# Side-chain replacements in a minibinder against a bacterial Knr4/Smi1-like domain-containing protein

The target is a bacterial Knr4/Smi1-like domain-containing protein.

Target sequence: MIEVDKKSIVYPLPSNERIADFEKAYRIEFPSEYKDFLKKYNGATLLTNILKIRDFEYIVERFLCLLDEPNENKIDGWYDLSVVLTQLDDRLIEDEDMVGMNIIPIASMFAGNFICLDYRNNSDPEIVIWFHEESGEFSPVTDKIADSINDFFNMLSKD

Starting minibinder sequence: GLPFVLRLKVREYDVKIRRFFDKLDDDYDYLVVVEGDDPLDGAVLQRRIRKALKAEVEPDEDEEEKARRVVEEVIEEFEEELAQ

Here is the predicted structure of the unmutated complex.
Amino acid sequence: MIEVDKKSIVYPLPSNERIADFEKAYRIEFPSEYKDFLKKYNGATLLTNILKIRDFEYIVERFLCLLDEPNENKIDGWYDLSVVLTQLDDRLIEDEDMVGMNIIPIASMFAGNFICLDYRNNSDPEIVIWFHEESGEFSPVTDKIADSINDFFNMLSKD
Amino acid sequence: GLPFVLRLKVREYDVKIRRFFDKLDDDYDYLVVVEGDDPLDGAVLQRRIRKALKAEVEPDEDEEEKARRVVEEVIEEFEEELAQ
């Protein structure tokens, strides 16, 4: 069960219309639990920010946010979904001819890595880590960590 | 038609537009990427350009001509807003 640091929530919260606009622009459909998270906790840091996988422990730094005007928030705008997608660009896609985005970052980790929704194999996305140092243009390197966003949320713990 | 990619440079912005046919809407849609000195401004421009491209209806206008005109108009308007 996730616990959110309420002081970290980024306002204004995205409307249903803003979320739908993003989904259409990038040709994806977000899981309903992730849309609920955006509408309640946009861009927040979790108190339950520890991800344990086998013998490895990772820290989820914060979730990305969805803003109407990222340039009006010079701090949190850098964590806007579209801004991050554009900054990573071709390092998130496998094929130059691909239309749309199939790996969508949703939370930042240290060392420039991201927790992502992975649509490459299914319209119901898996959850992966995208690795900054190993990924190149048209060569994303990822590791699957959960079958769904709900499973991912249930993996998170304190300390 | 066929999907195509158009790359433009307008002022300090590099704009990549990929046009595709959206079967659900039975109409064209666009994936727009804007790179410039400020990625936050780029994100705003990407949305505005896409919306302007979708709203624009000009018979007999070539798609490249439409894209250049729309991108130039949107960026000019944006820069005027920043100057205020």
């Amino acid at each position: 069960m996730i616990e959110v640091d309420k002081k970290s929530i980024v306002y204004p919260l995205p409307s249903n219309e803003r979320i739908a606009d993003f989904e259409k622009a990038y040709r994806i459909e977000f899981p309903s639990e992730y849309k609920d998270f955006l509408k309640k906790y946009n861009g927040a840091t979790l108190l339950t920010n520890i991800l344990k996988i086998r013998d490895f422990e990772y820290i989820v730094e914060r979730f990305l946010c969805l803003l109407d005007e990222p340039n009006e928030n010079k701090i949190d705008g850098w964590y806007d979904l579209s801004v991050v997608l554009t900054q990573l660009d071709d390092r998130l896609i496998e094929d130059e001819d691909m239309v749309g985005m199939n790996i969508i970052p949703i939370a930042s980790m240290f060392a420039g890595n991201f927790i992502c929704l992975d649509y490459r194999n299914n319209s119901d996305p898996e959850i992966v880590i995208w690795f900054h140092e190993e990924s190149g243009e048209f060569s994303p390197v990822t590791d699957k960590i959960a079958d769904s966003i709900n499973d991912f949320f249930n993996m998170l713990s304190k300390d | 038609g066929l999907p195509f990619v158009l790359r433009l440079k307008v002022r300090e912005y590099d704009v990549k537009i990929r046009r595709f046919f959206d079967k659900l809407d039975d109409d064209y849609d666009y994936l727009v990427v804007v790179e410039g000195d400020d990625p936050l401004d780029g994100a705003v421009l990407q949305r505005r350009i896409r919306k302007a491209l979708k709203a624009e209806v000009e018979p007999d206008e070539d798609e490249e001509e439409k894209a250049r005109r729309v991108v130039e108009e949107v960026i000019e308007e944006f820069e005027e807003e920043l100057a205020q």

None of these binders has been made or assayed; all structures and binding effects are computed predictions.

## 1. Val44Ile

Val44, in the binder's first helix, lies against target Glu69 and Asn71. For binding to the target, Val44Ile is predicted to be very harmful, and the starting design remains the running best. The mutant cannot be placed reliably on the target. Isoleucine is only a methylene larger than valine, so this site may have little room to spare.

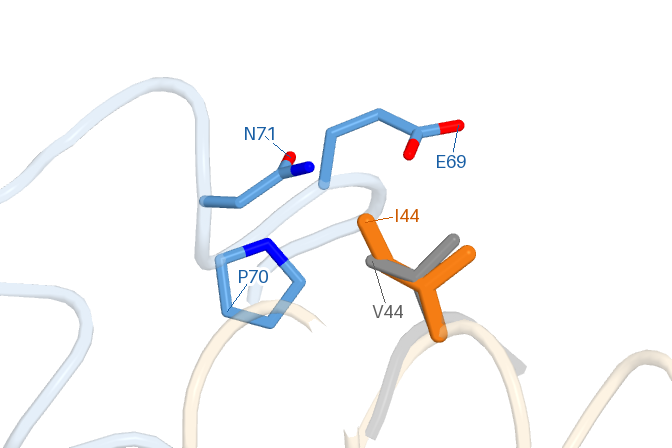
Val44Ile near target Glu69, Pro70 and Asn71, with the old side chain in gray, the new one in orange and target residues in blue. Throughout, dashed lines are the polar contacts of just the one model drawn; the description keeps to bonds found in a majority of the models.

## 2. Arg50Gln

Arg50, in the same binder helix, forms a salt bridge with target Asp21 and rests on target Ala25. The Arg50Gln mutant's affinity is estimated to be lower than that of the running best, and it is set aside.

Glutamine only grazes Ala25 and loses the bridge. Elsewhere, binder Lys51 pairs with Asp21, binder Asp29 pairs with target Arg27, and binder Ala43 meets target Val83. These gains apparently cannot make up for arginine's particular combination of pairing and packing.

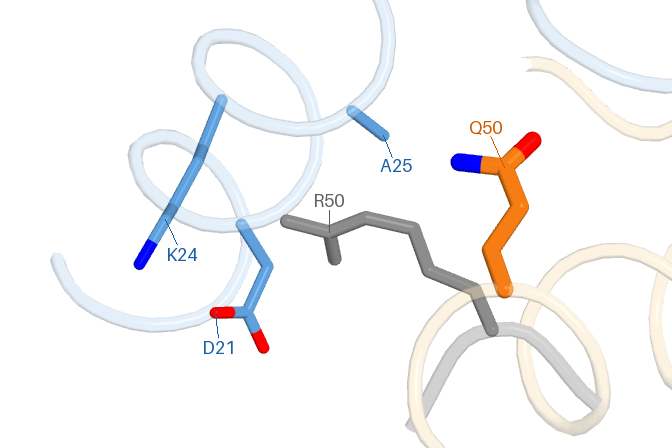
Arg50Gln with target Asp21, Lys24 and Ala25.

## 3. Arg48His and Arg50Val

Both replacements fall in the binder's first helix, where Arg48 pairs with target Glu69 and Arg50 contacts target Asp21 and Ala25. Their predicted joint effect on binding is strongly unfavorable, and neither is kept.

No dependable binding arrangement emerges. Histidine is shorter than arginine and mostly neutral, and valine cannot form a salt bridge. Lost charge pairing is a plausible cause, but this mutant cannot apportion the effect between the positions.

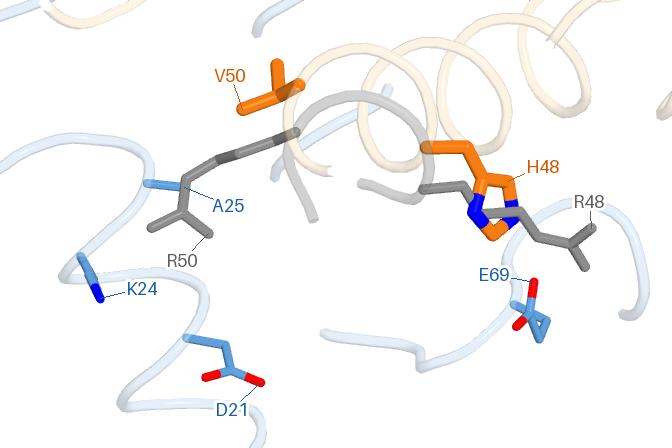
Arg48His and Arg50Val with target Asp21, Lys24, Ala25 and Glu69.

## 4. Arg48Val

Here binder Arg48, the partner of target Glu69, is replaced alone. Modeling suggests that Arg48Val, versus the running best, greatly loosens binding, so arginine stays.

The mutant's position on the target is uncertain. A short, nonpolar side chain offers nothing to a carboxylate, and β-branched valine also suits helices less well than arginine. Either property could contribute.

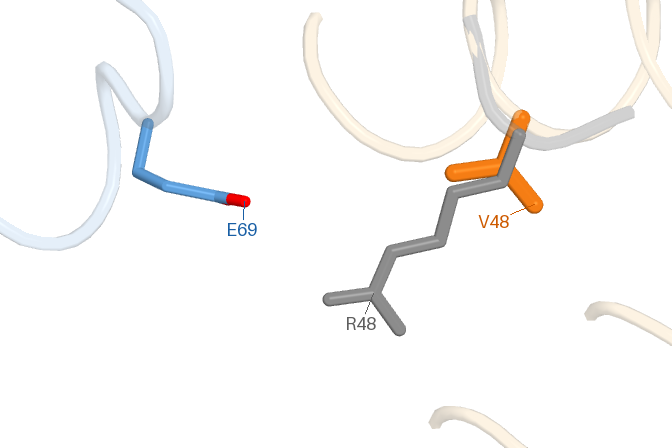
Arg48Val with target Glu69.

## 5. Arg50Lys

This replacement puts another basic residue at binder position 50, where arginine contacts target Asp21 and Ala25. Following Arg50Lys, the binder is expected to bind much more weakly, and the running best is unchanged.

The prediction yields no trustworthy complex. Positive charge alone therefore seems insufficient, and the reach and flat, multiply hydrogen-bonding guanidinium group of arginine may be what matters. The contacts do not explain why lysine fares worse than glutamine.

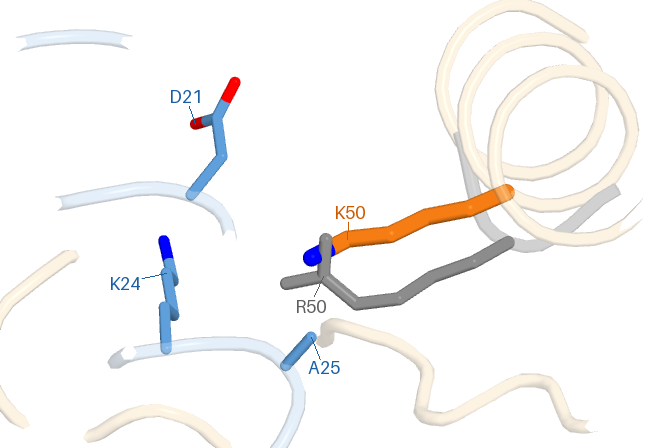
Arg50Lys with target Asp21, Lys24 and Ala25.

## 6. Phe78Trp

Phe78, in the binder's second helix, makes only glancing contact with target Asn71. The binder bearing Phe78Trp is predicted to engage the target less tightly than the running best does, and it is dropped.

Tryptophan's contact with Asn71 is just as marginal, while the bridge between binder Arg48 and target Glu69 disappears. The larger ring may act indirectly, by disturbing the packing that positions the first helix.

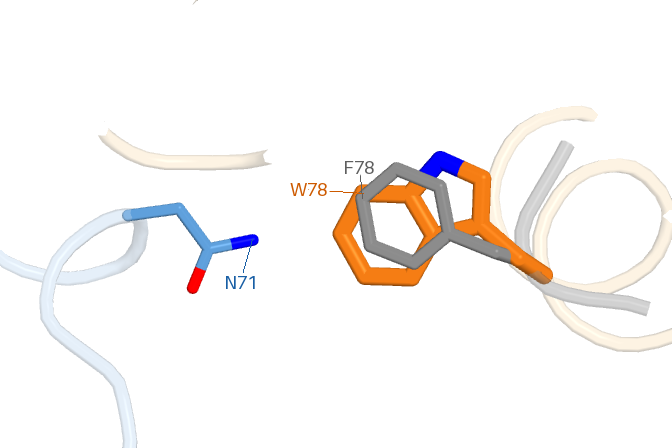
Phe78Trp with target Asn71.

## 7. Phe20Asp and Asp22Trp

In the binder's second strand, Phe20 lies on target Arg27 and Val99, and Asp22 skims target Lys24 and Arg27. For binding to the target, Phe20Asp with Asp22Trp is computed to be harmful, and both are discarded.

Asp20 forms a salt bridge with Arg27 and still contacts Val99, Trp22 leans on Arg27, and binder Arg47 gains a bridge to target Asp68. Added contacts thus do not guarantee a better prediction. Aspartate may cover nonpolar Val99 poorly, although neither replacement is isolated.

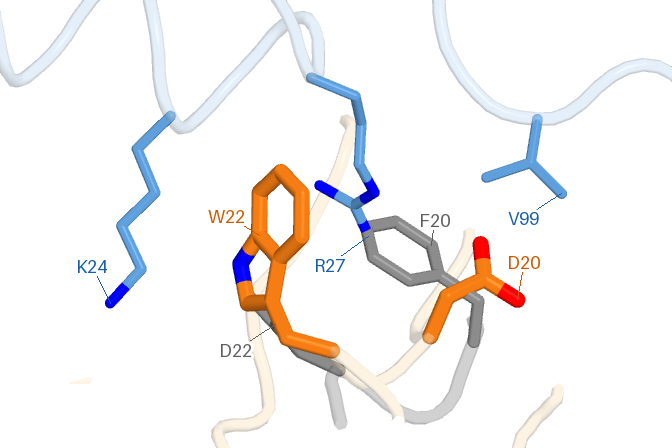
Phe20Asp and Asp22Trp with target Lys24, Arg27 and Val99.

## 8. Pro39Ala

Pro39, at the start of the binder's first helix, sits against target Trp78 and Gln87. The Pro39Ala mutant's affinity is estimated to be far below that of the running best, so proline is retained.

Alanine keeps the Trp78 contact but loses Gln87. Proline both stacks well on aromatic rings and restricts the backbone, so the mutant probably gives up local shape as well as contact area.

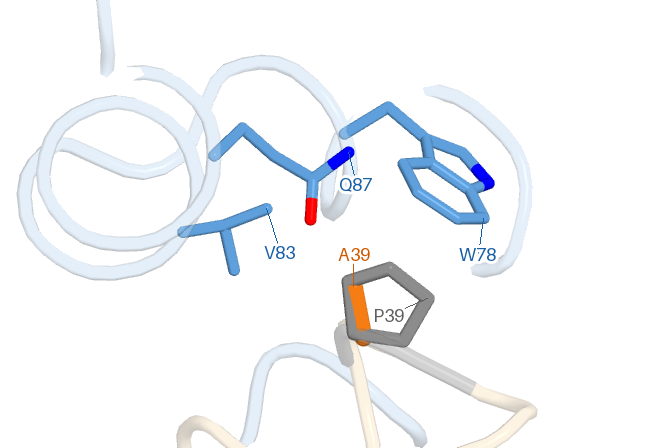
Pro39Ala with target Trp78, Val83 and Gln87.

## 9. Glu35Lys

Glu35, in the binder's third strand, lies close to the likewise negative target Asp89. The predicted effect of Glu35Lys on binding is favorable, and this mutant becomes the running best.

Lys35 forms a salt bridge with Asp89 and lies against both that residue and target Thr86. The likely explanation is that one replacement turns a repulsion into an attraction while adding some packing.

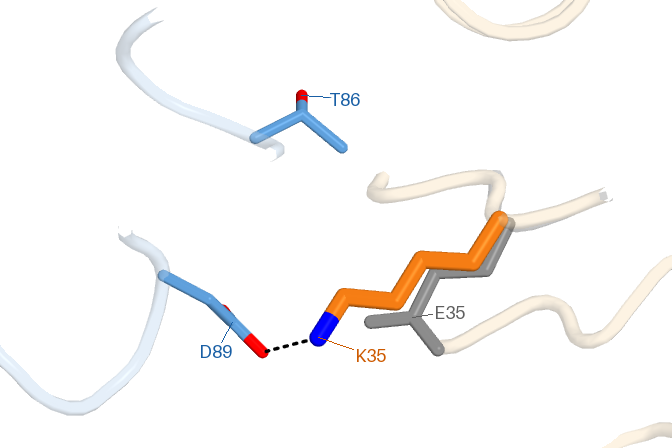
Glu35Lys with target Thr86 and Asp89.

## 10. Gln46Leu

Gln46, in the binder's first helix, hydrogen-bonds to target Thr86. Modeling suggests that Gln46Leu sharply loosens binding relative to the running best, and it is not adopted.

The mutant finds no well-defined docking position. Leucine is similar in size but has no side-chain donor or acceptor, so it may leave the threonine hydroxyl without a partner.

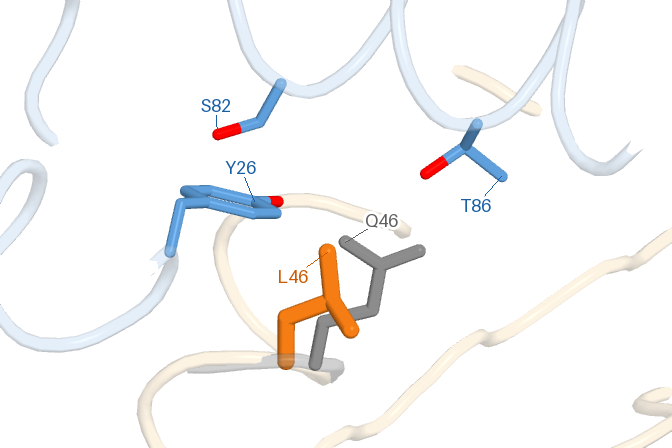
Gln46Leu, laid onto the earlier design's pose, with target Tyr26, Ser82 and Thr86.

## 11. Leu40Ala

Leu40, early in the binder's first helix, nestles among target Asn71, Lys74, Gly77, Trp78 and Val83. Following Leu40Ala, the binder is predicted to bind more weakly, and leucine stays.

Alanine reaches only target Pro70 and Asn71. Binder Leu31, Lys35 and Asp38 also lose contacts with target Tyr26, Thr86 and Lys74, respectively. Binder Ala43 settles against target Ser82 and Val83, and binder Arg18 pairs with target Asp97, but these gains seem not to offset an underfilled pocket.

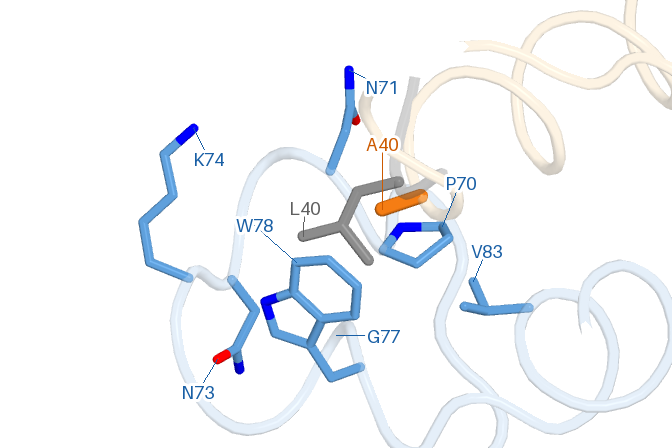
Leu40Ala with target Pro70, Asn71, Lys74, Gly77, Trp78 and Val83.

## 12. Pro39Trp

A large aromatic residue now replaces binder Pro39, which contacts target Trp78 and Gln87. The binder bearing Pro39Trp is expected to engage the target less tightly than the running best does, and it is not carried forward.

Tryptophan keeps these contacts and adds target Thr86, while binder Lys51 pairs with target Asp21. Since both smaller and larger side chains fall short, proline's shape and backbone constraint probably count for more than surface area.

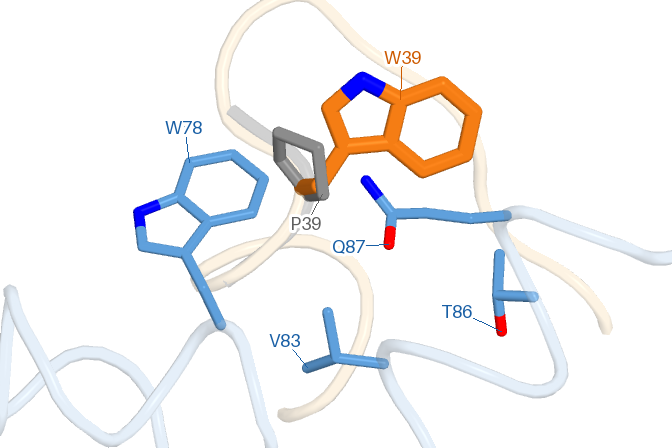
Pro39Trp with target Trp78, Val83, Thr86 and Gln87.

## 13. Leu24Lys

Leu24, in a binder loop, has no persistent contact with the target. For binding, Leu24Lys is predicted to be beneficial, and it joins Glu35Lys in the running best.

Lysine makes no stable contact in this mutant either, so direct interactions do not explain the gain. Longer-range attraction to nearby target Glu29 is one possibility.

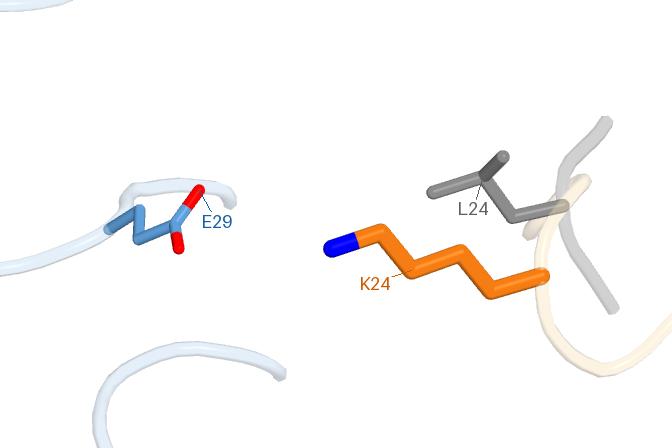
Leu24Lys with target Glu29.

## 14. Phe20Tyr and Leu31Phe

Binder Phe20, in the second strand, contacts target Arg27 and Val99; binder Leu31, in the third, contacts target Tyr26 and Gly100. The affinity of the Phe20Tyr/Leu31Phe mutant is estimated to be higher than that of the running best, and both replacements are carried forward.

Tyr20 preserves the earlier contacts, while Phe31 extends its reach to target Val99 and Met101. Binder Asp29 gains a bridge to target Lys24, which binder Arg50 now also touches, and binder Arg18 loses its hydrogen bond to the backbone of target Met98. Fuller coverage of a nonpolar patch is a plausible reason, though the credit belongs to the pair.

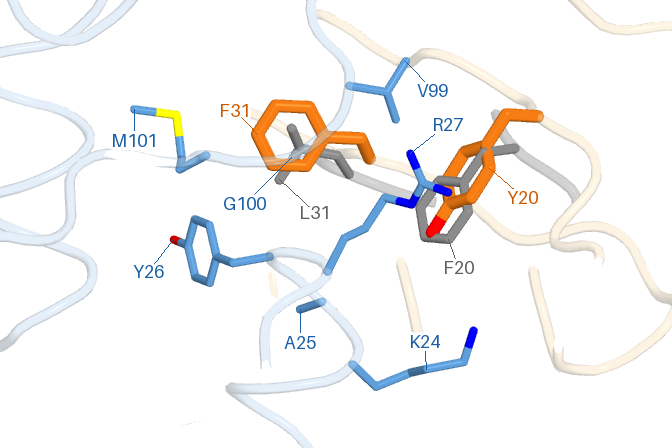
Phe20Tyr and Leu31Phe with target Tyr26, Arg27, Val99, Gly100 and Met101.

## 15. Val34Leu and Phe78Ile

Val34, in the binder's third strand, brushes target Thr86, and Phe78, in its second helix, brushes target Asn71. The computed effect of Val34Leu with Phe78Ile on binding is unfavorable, and neither is kept.

Both new residues remain marginal to the interface. However, binder Lys35, Asp38 and Leu40 lose contacts with target Thr86, Lys74 and Pro70, respectively. Altered packing within the binder may shift this stretch, but the responsible replacement cannot be identified.

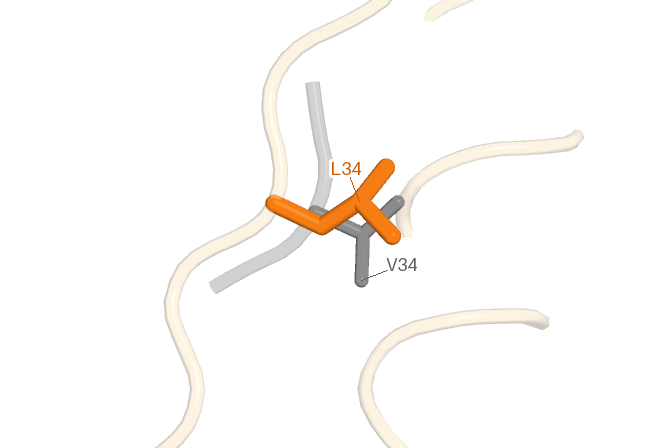
Val34Leu, with no target residue close enough to be drawn.

## 16. Leu40Ser and Ala43Gln

In the binder's first helix, Leu40 fills the pocket lined by target Pro70, Asn71, Lys74, Gly77, Trp78 and Val83, while Ala43 lightly contacts target Pro70, Ser82 and Val83. Modeling suggests that Leu40Ser with Ala43Gln greatly loosens binding, and the running best stands.

No credible bound structure is obtained. Small, polar serine probably leaves the pocket underfilled, as alanine appears to, and glutamine may crowd the adjacent surface. Their separate effects are unresolved.

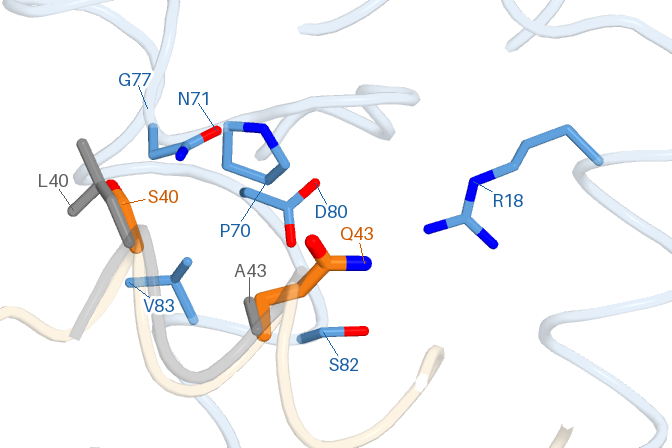
Leu40Ser and Ala43Gln with target Pro70, Asn71, Gly77, Ser82 and Val83.

## 17. Phe31Leu and Lys51Arg

Binder Phe31 covers target Tyr26, Val99, Gly100 and Met101, while Lys51, in the binder's first helix, only just reaches target Asp21. Following Phe31Leu and Lys51Arg, the binder is predicted to bind more weakly, so both are dropped.

Leu31 loses Val99 and Met101, and Arg51 has no lasting target contact. Binder Arg18, Gln46 and Arg48 lose contacts with target Val99, Tyr26 and Glu69, respectively, although binder Tyr20 gains a hydrogen bond to the backbone of target Lys24. The result is consistent with a useful role for Phe31, but Lys51Arg may also contribute.

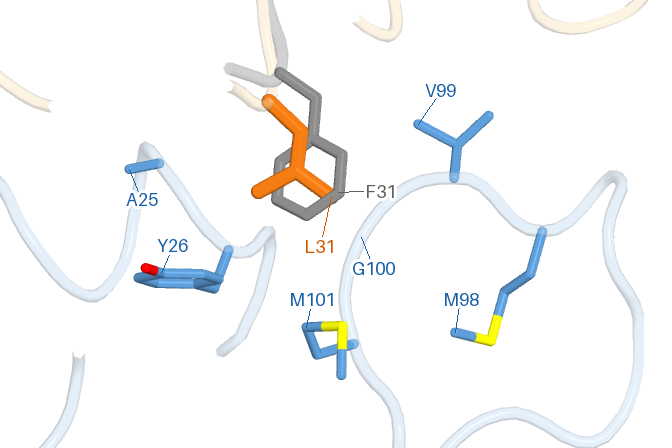
Phe31Leu with target Tyr26, Val99, Gly100 and Met101.

## 18. Lys35Glu and Ala83Glu

Binder Lys35 pairs with target Asp89 and touches target Thr86; Ala83, near the end of the binder's second helix, has no regular target contact. The binder bearing Lys35Glu and Ala83Glu is expected to engage the target less tightly than the running best does, and it is set aside.

Glu35 restores the like-charge encounter with Asp89, while Glu83 forms no lasting contact. Because mutant 9 isolates the opposite change, position 35 is the likelier cause.

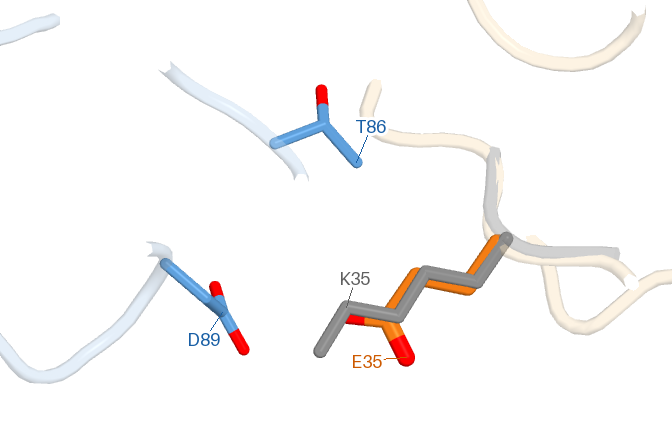
Lys35Glu with target Thr86 and Asp89.

## The final design and what the target favors

The best design overall is mutant 14, which carries Phe20Tyr, Leu24Lys, Leu31Phe and Glu35Lys. It is predicted to bind far better than the starting design, with a confidently modeled interface in which binder Lys24 now pairs with target Glu29.

Final sequence: GLPFVLRLKVREYDVKIRRYFDKKDDDYDYFVVVKGDDPLDGAVLQRRIRKALKAEVEPDEDEEEKARRVVEEVIEEFEEELAQ

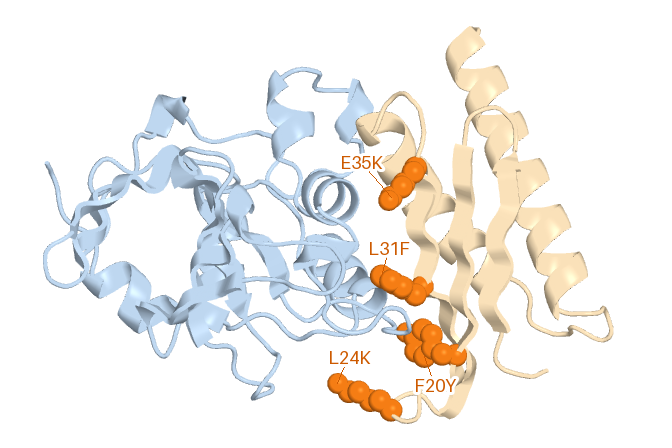
The whole final complex, with the target in pale blue, the binder in pale orange and side chains that differ from the start as orange spheres.

The predictions favor keeping the binder's first helix intact as the center of the interface. This means Pro39 against target Trp78, a sizable nonpolar Leu40 in the neighboring pocket, a compact Val44 by target Glu69 and Asn71, and a hydrogen-bonding Gln46 toward target Thr86 and Tyr26. Arginine is preferred at binder positions 48 and 50, opposite target Glu69 and Asp21.

Around that helix, they favor lysine at binder position 35, facing target Asp89, and at position 24, near target Glu29. Aromatic residues at binder positions 20 and 31, supported as a pair, cover the target patch formed by Tyr26, Arg27 and Val99 to Met101.

The predictions disfavor an acid facing target Asp89, a smaller residue at binder position 40, and loss of hydrogen bonding at position 46. They also caution against altering the peripheral binder Phe78, and against assuming that conservative replacements such as Val44Ile or Arg50Lys are safe.